Scientist: The target is a type II secretion system protein from an unclassified Acaryochloris, possibly one domain of it. Such systems carry proteins out across the bacterial outer membrane. The binder is an 87-residue minibinder.
Target sequence: MSWLNQKKVDDALAKIEGAIKETQREAIKRSRDCTVTIPKGIDQTLTGNCLVTGNRTIEDVTIYYSYSTTPRNISFDFKGLNTPPGTTLWVSIPNSGVKPKCLAISTGIGLMRTGNYDLGAGECIRP
Starting binder sequence: MKKKKFKLSKKEKAQVDYLGYNVWVLVSKDGMKDTEKAVDQVLEKYKDKISDEAMKALRYFMKTIKIPKKDDEFFKKVDKFLKKHVN

Predicted complex (target, then binder):
């Protein structure tokens, strides 16, 4: 069972990463600002003005930030540059023993990386 | 009454948020009646990774709220707590 929970977490992060990358690509392609909104919590729906295939729901997995009420909106300008602030988010299933997975985006050119979230260090660590 | 304040770093706020939800699931979905025991159980796994201040904030939060029945309500409560009671 823990294998299934880890797969859910991995798939959830991949879906989030995909939505963010799509938003960036569409900002460049359409020469406009694009924003994806990623709410904190369980069973949240990803929304955005440039999600070509529509909204995406992250089921059974909880989304967290390194604590901030912003940026739950992740925006890219027409050059594909990430507007401030940078984001670290991570996903997990409560009380399951899964390894939390995370994604971090820097402001500007915005190196996007994924990894395992170290709760003690407060960092998204590459596997 | 006087508003209790905690000094938490960004990562410590995230710790309270995450571990609080773990406690809430034990109490609200898994039926654990004793909230303090639920906090203890969750903290047992993380005692070496969480600061004393974050631990105190989590215990205070879970002790002072009325335990909500829905996930959305829980996240609203913890967000409000972190705004009102934390630097």
């Amino acid at each position: 069972m823990s294998w299934l929970n880890q797969k859910k977490v991995d798939d959830a992060l991949a879906k989030i990463e995909g939505a963010i990358k799509e938003t960036q690509r569409e900002a460049i392609k359409r020469s406009r600002d694009c924003t994806v909104t990623i709410p904190k919590g369980i069973d949240q729906t990803l929304t955005g003005n440039c999600l070509v295939t529509g909204n995406r729901t992250i089921e059974d997995v909880t989304i967290y930030y390194s604590y901030s009420t912003t940026p739950r909106n992740i925006s890219f300008d027409f050059k594909g540059l990430n507007t401030p602030p940078g984001t670290t988010l991570w996903v997990s299933i409560p009380n399951s023993g899964v390894k939390p997975k995370c994604l971090a985006i820097s402001t500007g050119i915005g190196l996007m990386r994924t990894g395992n979230y170290d709760l003690g260090a407060g960092e998204c660590i590459r596997p | 009454m006087k508003k209790k304040k905690f000094k938490l770093s960004k990562k410590e706020k995230a710790q309270v948020d995450y571990l609080g939800y773990n406690v809430w699931v034990l109490v609200s979905k898994d039926g654990m009646k004793d909230t303090e025991k639920a906090v203890d159980q969750v903290l047992e796994k993380y005692k070496d990774k969480i600061s004393d201040e974050a631990m105190k904030a989590l215990r205070y939060f879970m002790k002072t709220i009325k335990i909500p029945k829905k996930d959305d309500e829980f996240f609203k409560k913890v967000d409000k707590f972190l705004k009102k009671h934390v630097n």
What does the site look like?

Colleague: It is a strand surface bearing Thr62, Tyr64, Trp90, Ser92, Tyr117 and Gly122, edged by loops: Lys40 to Ile42, Tyr65 to Thr70, Pro94 to Pro100, and Leu119 to Ala121. The binder's helix 1 covers most of it. Its Tyr18 lies on Tyr64, Trp90, Ser92 and Leu119, Asn22 sits at Pro94 and Asn95, and Asp17 forms a salt bridge with Lys40. Phe75, on helix 4, covers Lys40 and Gly41. Everything here is computed: the structures are predicted, and the binding calls come from interface scores on them, not from measurements.

Scientist: Start with Asp17→Gln/Lys49→Gln. Asp17 has that salt bridge to the target's Lys40, and Lys49, in a loop, only grazes Gly120. Does the variant gain or lose affinity against the working design?

Colleague: It gains affinity, by prediction, and both swaps are carried forward. Gln17 now hydrogen-bonds to Lys40, rests on Lys40 and Tyr64, and its side chain reaches the backbone of Tyr65. Gln49 still only grazes its loop, and Lys11 loses a hydrogen bond to Gly120. A neutral, polar side chain probably suits this mixed spot by serving several neighbors at once.

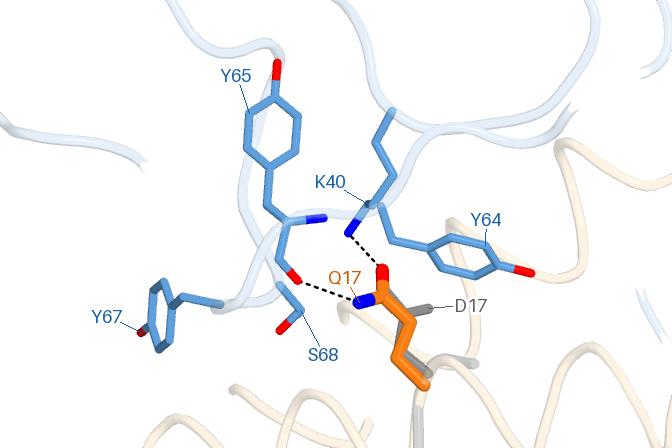
Close-up of Asp17→Gln, with the old side chain in gray, the new one in orange and the target's Lys40, Tyr64, Tyr65, Tyr67 and Ser68 in blue. Dashes in these pictures mark polar contacts in a single prediction; a bond that most other predictions lack is treated as absent in the text.

Scientist: Next, Lys11→Arg/Asn22→Phe/Asp79→Lys. Lys11 lies on the target's Gly122. Asn22 contacts Pro94 and Asn95, with hydrogen bonds to Asn95 from both its backbone and its side chain. Asp79, on helix 4, has a salt bridge with Lys40. Should this be avoided?

Colleague: Yes, predicted binding drops sharply, and the working design stands. The binder is no longer placed with confidence, so there are no new contacts to read. Lys79 would set positive charge against Lys40, a likely problem, but the three swaps can't be separated.

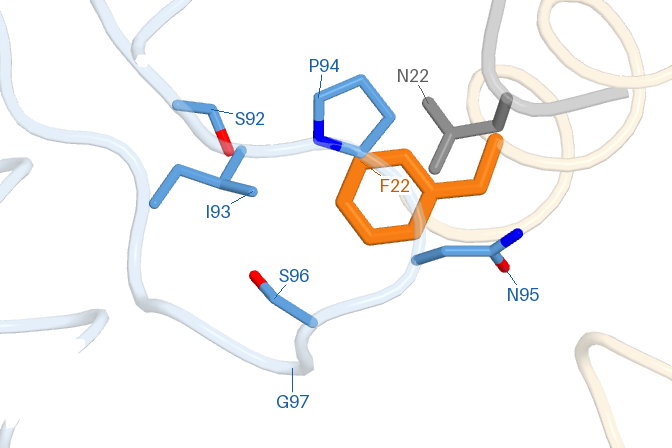
Close-up of Asn22→Phe, with the target's Ser92, Ile93, Pro94, Asn95, Ser96 and Gly97 drawn.

Scientist: For my report, briefly: what is the expected effect of Tyr21→Leu/Asn22→Gln/Asp71→Val? Tyr21 lies on the target's Thr62, Tyr64 and Pro94, Asn22 holds Asn95 as before, and Asp71, on helix 4, touches Ile42.

Colleague: Expected to diminish binding, by a large margin, so none of it is kept. Again the predicted placement is unreliable. Gln22 stays polar, so if that swap contributes, the extra length may matter. Losing the Tyr21 ring could equally be to blame.

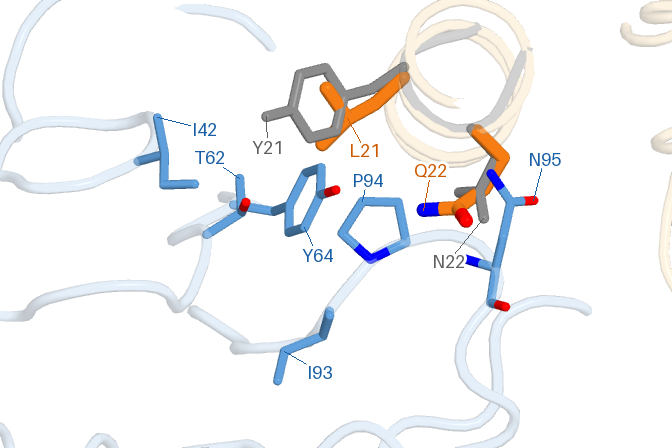
Close-up of Tyr21→Leu/Asn22→Gln, the variant laid onto the earlier design's pose, with the target's Ile42, Thr62, Tyr64, Ile93, Pro94 and Asn95 drawn.

Scientist: Now Phe75→Met/Leu82→Glu, both on helix 4. Phe75 covers the target's Lys40, Gly41, Thr62 and Tyr64, while Leu82 has no steady contact. Is affinity gained or lost?

Colleague: Lost, according to the prediction, though not drastically; Phe75 and Leu82 stay. Met75 keeps Lys40, Gly41 and Tyr64 but lets go of Thr62, and Glu82 merely brushes Ser66 and Ser68. Gln17 also loses its contacts with Lys40. The likely reason is that flexible Met replaces a flat aromatic ring less than fully.

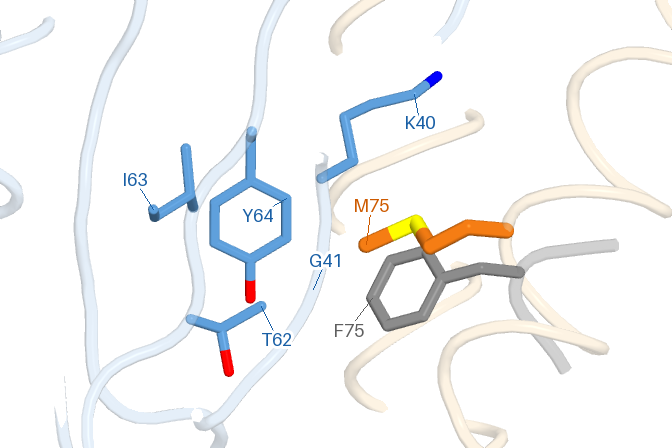
Close-up of Phe75→Met, with the target's Lys40, Gly41, Thr62, Ile63 and Tyr64 drawn.

Scientist: Should Gln15→Met/Tyr18→Ile/Lys45→Asn be avoided? Gln15 lies on the target's Leu119 and hydrogen-bonds to its backbone. Tyr18 covers Tyr64, Trp90, Ser92 and Leu119 and hydrogen-bonds to Ser92. Lys45, on helix 2, just skims Asn95 and Gly97.

Colleague: Yes, a large drop is predicted, and the working design is unchanged. No trustworthy pose comes back. Met15 and Ile18 both give up side-chain hydrogen bonding at the center of the site, which probably hurts, though the share of each is unknown.

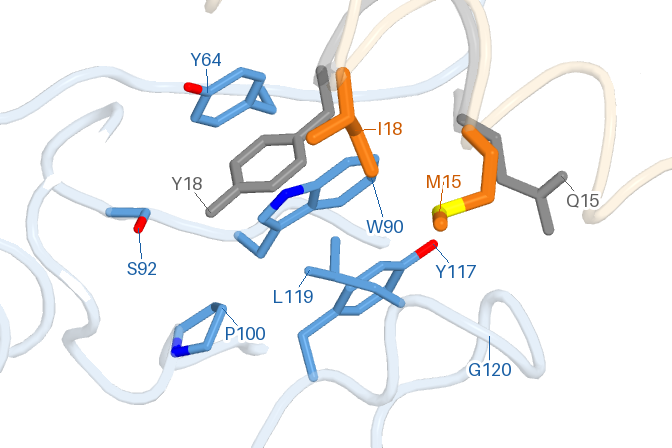
Close-up of Tyr18→Ile/Gln15→Met, with the target's Tyr64, Trp90, Ser92, Pro100, Tyr117, Leu119 and Gly120 drawn.

Scientist: A short answer again, please: the expected effect of Tyr18→Trp/Asp79→Arg? The old residues are the central Tyr18 and the Asp79 that pairs with the target's Lys40.

Colleague: Expected to diminish binding greatly; both old residues remain. The interface can't be modelled confidently. Arg79 would put like charges together at Lys40, and Trp18 is bulkier than Tyr. Either could be the cause.

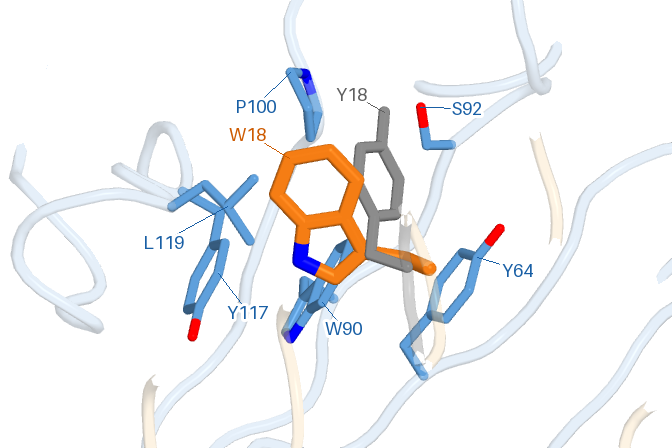
Close-up of Tyr18→Trp, the variant laid onto the earlier design's pose, with the target's Tyr64, Trp90, Ser92, Pro100, Tyr117 and Leu119 drawn.

Scientist: And Tyr18→Leu/Leu26→Phe/Asp79→Asn? Leu26 rests on the target's Asn95; the other two positions are as we left them. Does this variant gain or lose affinity?

Colleague: It is predicted to lose a great deal, and nothing is carried forward. With no dependable pose, the contacts can't explain it. Still, Leu18 has neither ring nor hydrogen-bonding group, and Asn79 has no charge to offer Lys40, so both are plausible contributors.

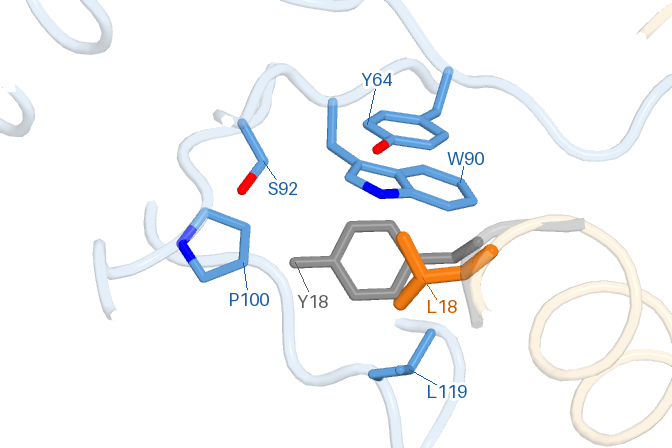
Close-up of Tyr18→Leu, with the target's Tyr64, Trp90, Ser92, Pro100 and Leu119 drawn.

Scientist: Should Tyr18→His/Met32→Ile/Lys80→Glu be avoided? Tyr18 still has its Ser92 hydrogen bond and its broad contact with the target, while Met32 and Lys80 touch nothing steadily.

Colleague: No, it is predicted to boost binding, and all three swaps join the working design. His18 stays on Tyr64 and Leu119 and trades the Ser92 hydrogen bond for one to Trp90. Gln15 adds a side-chain hydrogen bond to the backbone of Gly120. Ile32 and Glu80 remain without steady contacts. A smaller ring that is still polar may fit better here, though the other two swaps can't be ruled out as contributors.

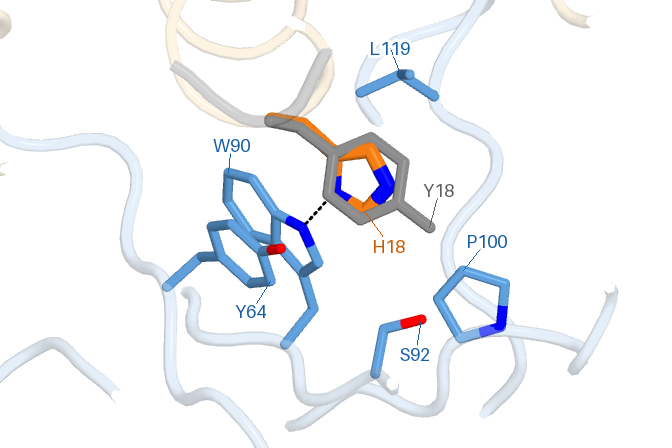
Close-up of Tyr18→His, with the target's Tyr64, Trp90, Ser92, Pro100 and Leu119 drawn.

Scientist: In brief, what is the expected effect of Asn22→Phe/Phe75→Asp? Asn22 has its paired hydrogen bonds to the target's Asn95, and Phe75 covers Lys40, Gly41, Thr62 and Tyr64.

Colleague: Expected to diminish binding severely, so the working design keeps both residues. The predicted pose can't be relied on. Phe22 can't replace the side-chain hydrogen bond, and Asp75 removes a ring from a broad contact. Which matters more is open.

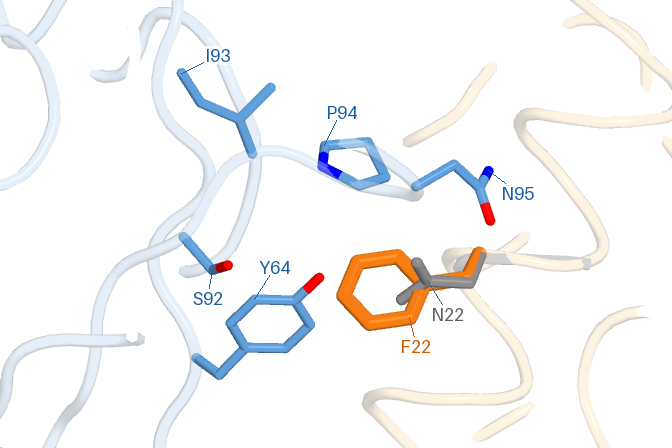
Close-up of Asn22→Phe, the variant laid onto the earlier design's pose, with the target's Tyr64, Ser92, Ile93, Pro94 and Asn95 drawn.

Scientist: Next is Gln15→Glu/Lys45→Glu. Gln15's side chain now hydrogen-bonds to the backbone of both Leu119 and Gly120 on the target, and Lys45 grazes Asn95. Gain or loss?

Colleague: A large predicted loss, and the variant is dropped. This time the pose is readable: Glu15 still lies on Leu119 but has lost both hydrogen bonds, and Glu45 only skims Gly97. Asn22's side chain also lets go of the Asn95 backbone. The charge on Glu15 probably suits those backbone partners less well than neutral Gln.

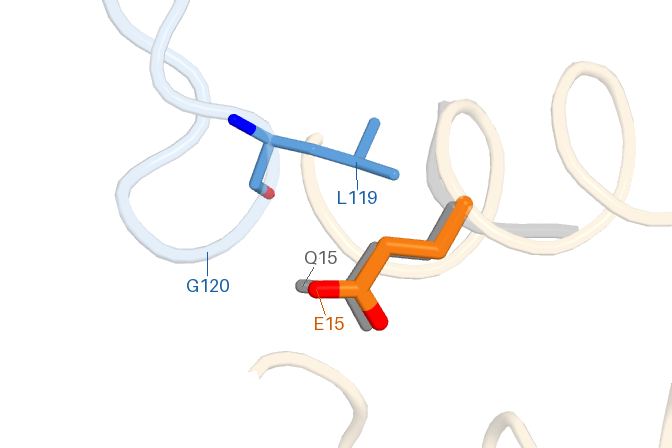
Close-up of Gln15→Glu, with the target's Leu119 and Gly120 drawn.

Scientist: Should His18→Leu/Asn22→His/Gln49→Val be avoided? His18 sits on the target's Tyr64 and Leu119 with a hydrogen bond to Trp90, Asn22 holds Asn95, and Gln49 grazes Leu119 and Gly120.

Colleague: Yes, predicted binding falls steeply, and all three old residues stay. The model settles on no clear arrangement. Leu18 loses the polar ring, and His22 is larger than Asn, so either might be at fault.

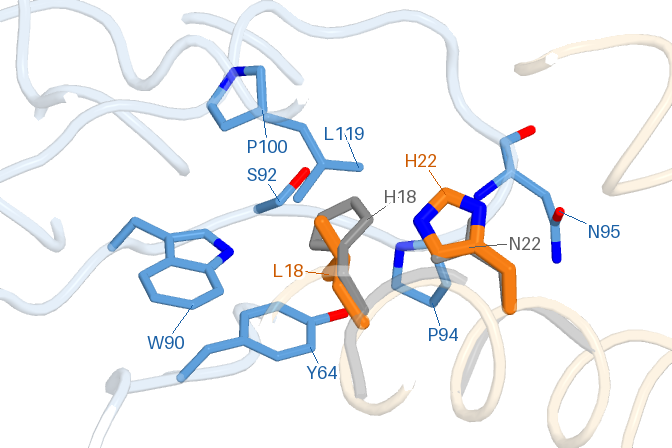
Close-up of His18→Leu/Asn22→His, the variant laid onto the earlier design's pose, with the target's Tyr64, Trp90, Ser92, Pro94, Asn95, Pro100 and Leu119 drawn.

Scientist: Short answer for the report: His18→Phe/Val25→Tyr/Lys45→His? Val25 rests on the target's Pro94, Lys45 just reaches Asn95, and His18 is as before.

Colleague: Expected to diminish binding, again by a lot, so the swaps are rejected. Phe18 lies on Tyr64, Trp90 and Leu119 but has no hydrogen bond. Tyr25 stays on Pro94, and His45 loses its slight touch. Phe can't hydrogen-bond through its side chain, which suggests that a ring alone isn't enough at 18, though its companions blur the point.

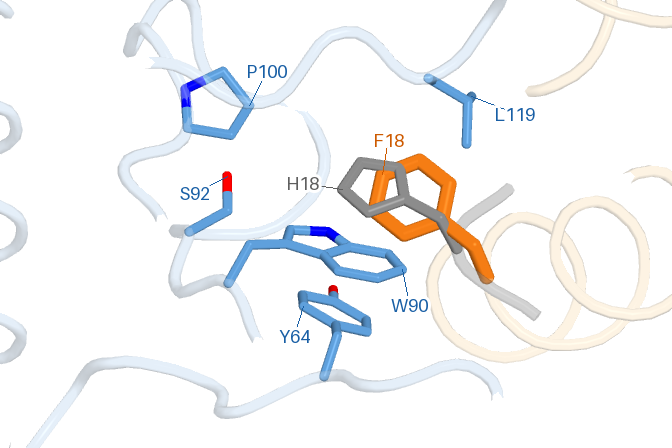
Close-up of His18→Phe, with the target's Tyr64, Trp90, Ser92, Pro100 and Leu119 drawn.

Scientist: Now Lys11→Glu/Gln17→Phe. Lys11 touches the target's Ala121, and Gln17 serves Lys40, Tyr64 and the Tyr65 backbone. Does affinity rise or fall?

Colleague: It falls far, by prediction, and the working design holds. No reliable pose emerges. Phe17 would forfeit Gln's hydrogen bonds, a likely cost, but Glu11 reverses a charge at the same time.

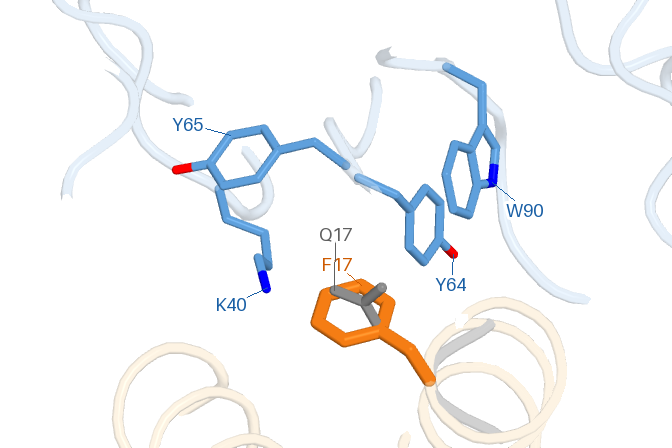
Close-up of Gln17→Phe, the variant laid onto the earlier design's pose, with the target's Lys40, Tyr64, Tyr65 and Trp90 drawn.

Scientist: Should Lys5→Pro/Lys13→Ile/Val86→Lys be avoided? None of the three old residues has a steady contact with the target.

Colleague: No, binding is predicted to improve, and all three are carried forward. Ile13 now rests on Ser66, and Lys86 lightly meets Ser68. Pro5 still touches nothing. The added contact at the edge of the site may help, but the gain can't be assigned to one swap.

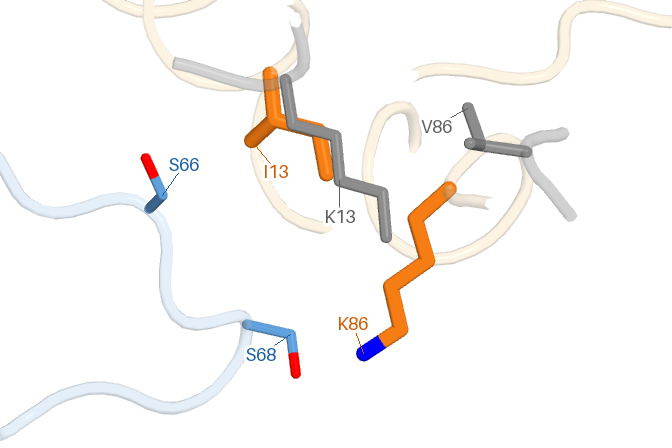
Close-up of Lys13→Ile/Val86→Lys, with the target's Ser66 and Ser68 drawn.

Scientist: Briefly, the expected effect of Lys10→Leu/Lys45→Leu/Lys86→Ala? Lys10 lies on the target's Ser66 and bonds to it through its own backbone, Lys45 grazes Asn95 and Gly97, and Lys86 grazes Ser68.

Colleague: Expected to have no real effect, so the working design stays as it is. Leu10 keeps its contact with Ser66 but not the backbone hydrogen bond, Leu45 settles on Asn95, and Ala86 touches nothing. Small gains and losses may cancel out at this rim.

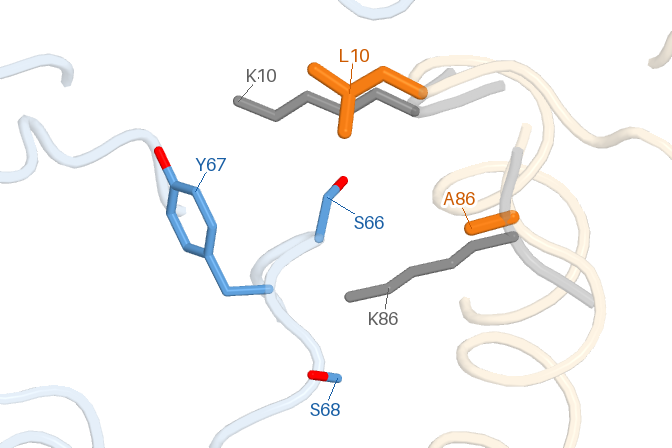
Close-up of Lys10→Leu/Lys86→Ala, with the target's Ser66, Tyr67 and Ser68 drawn.

Scientist: And His18→Tyr/Asp71→Glu? His18 lies on the target's Tyr64, Trp90 and Leu119 and hydrogen-bonds to Trp90; Asp71 touches Ile42. Gain or loss?

Colleague: A loss is predicted, a plain one rather than a collapse, and His18 and Asp71 stay. Tyr18 moves the hydrogen bond back to Ser92, and Glu71 gains one to the backbone of Ile42. Meanwhile Ile13 leaves Ser66, Gln17 leaves Tyr64 and Phe75 leaves Thr62. The larger Tyr may disturb its neighbors, but Glu71 could share the blame.

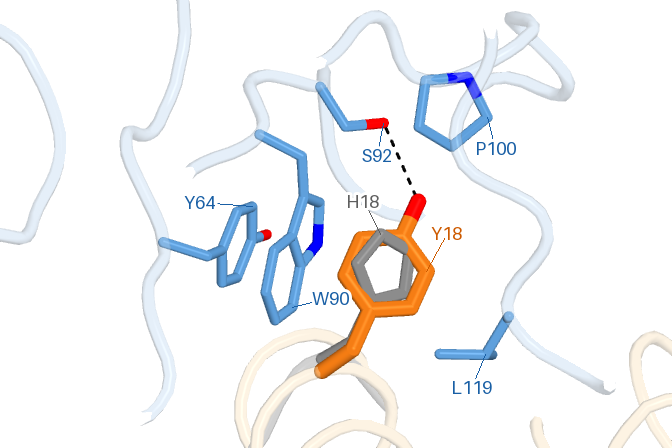
Close-up of His18→Tyr, with the target's Tyr64, Trp90, Ser92, Pro100 and Leu119 drawn.

Scientist: So which design ends up best?

Colleague: The one with Lys5→Pro, Lys13→Ile, Asp17→Gln, Tyr18→His, Met32→Ile, Lys49→Gln, Lys80→Glu and Val86→Lys, predicted to bind far better than the start.
Final binder sequence: MKKKPFKLSKKEIAQVQHLGYNVWVLVSKDGIKDTEKAVDQVLEKYKDQISDEAMKALRYFMKTIKIPKKDDEFFKKVDEFLKKHKN

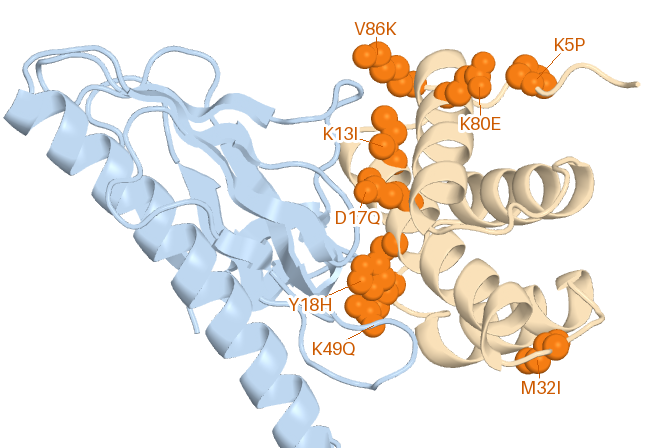
The whole final complex, with the target in pale blue, the binder in pale orange and the side chains that differ from the start as orange spheres.

Scientist: What does this target want from a binder, then?

Colleague: The predictions favor a polar helix 1 laid across the aromatic strands. At 18, they favor a ring that can hydrogen-bond: His does best, Tyr comes next, and variants with Leu, Ile, Phe or Trp all fall far behind, though each carried other swaps. At 15 and 17, neutral Gln looks best, reaching the target's backbone at Leu119, Gly120 and Tyr65. At 22, keep Asn for Asn95; every variant with Phe, Gln or His there does badly, always in company.

On helix 4, the predictions favor an aromatic Phe75 over Lys40, Gly41, Thr62 and Tyr64, and an acidic Asp79 facing Lys40. Avoid positive charge at 79, and probably neutral Asn too. Tyr21 and Lys11 are best left alone, on thinner evidence, since they changed only alongside other swaps. The rim near Ser66 and Ser68 is more forgiving: Ile13 arrived with a gain, and changes at 10 and 86 cost little.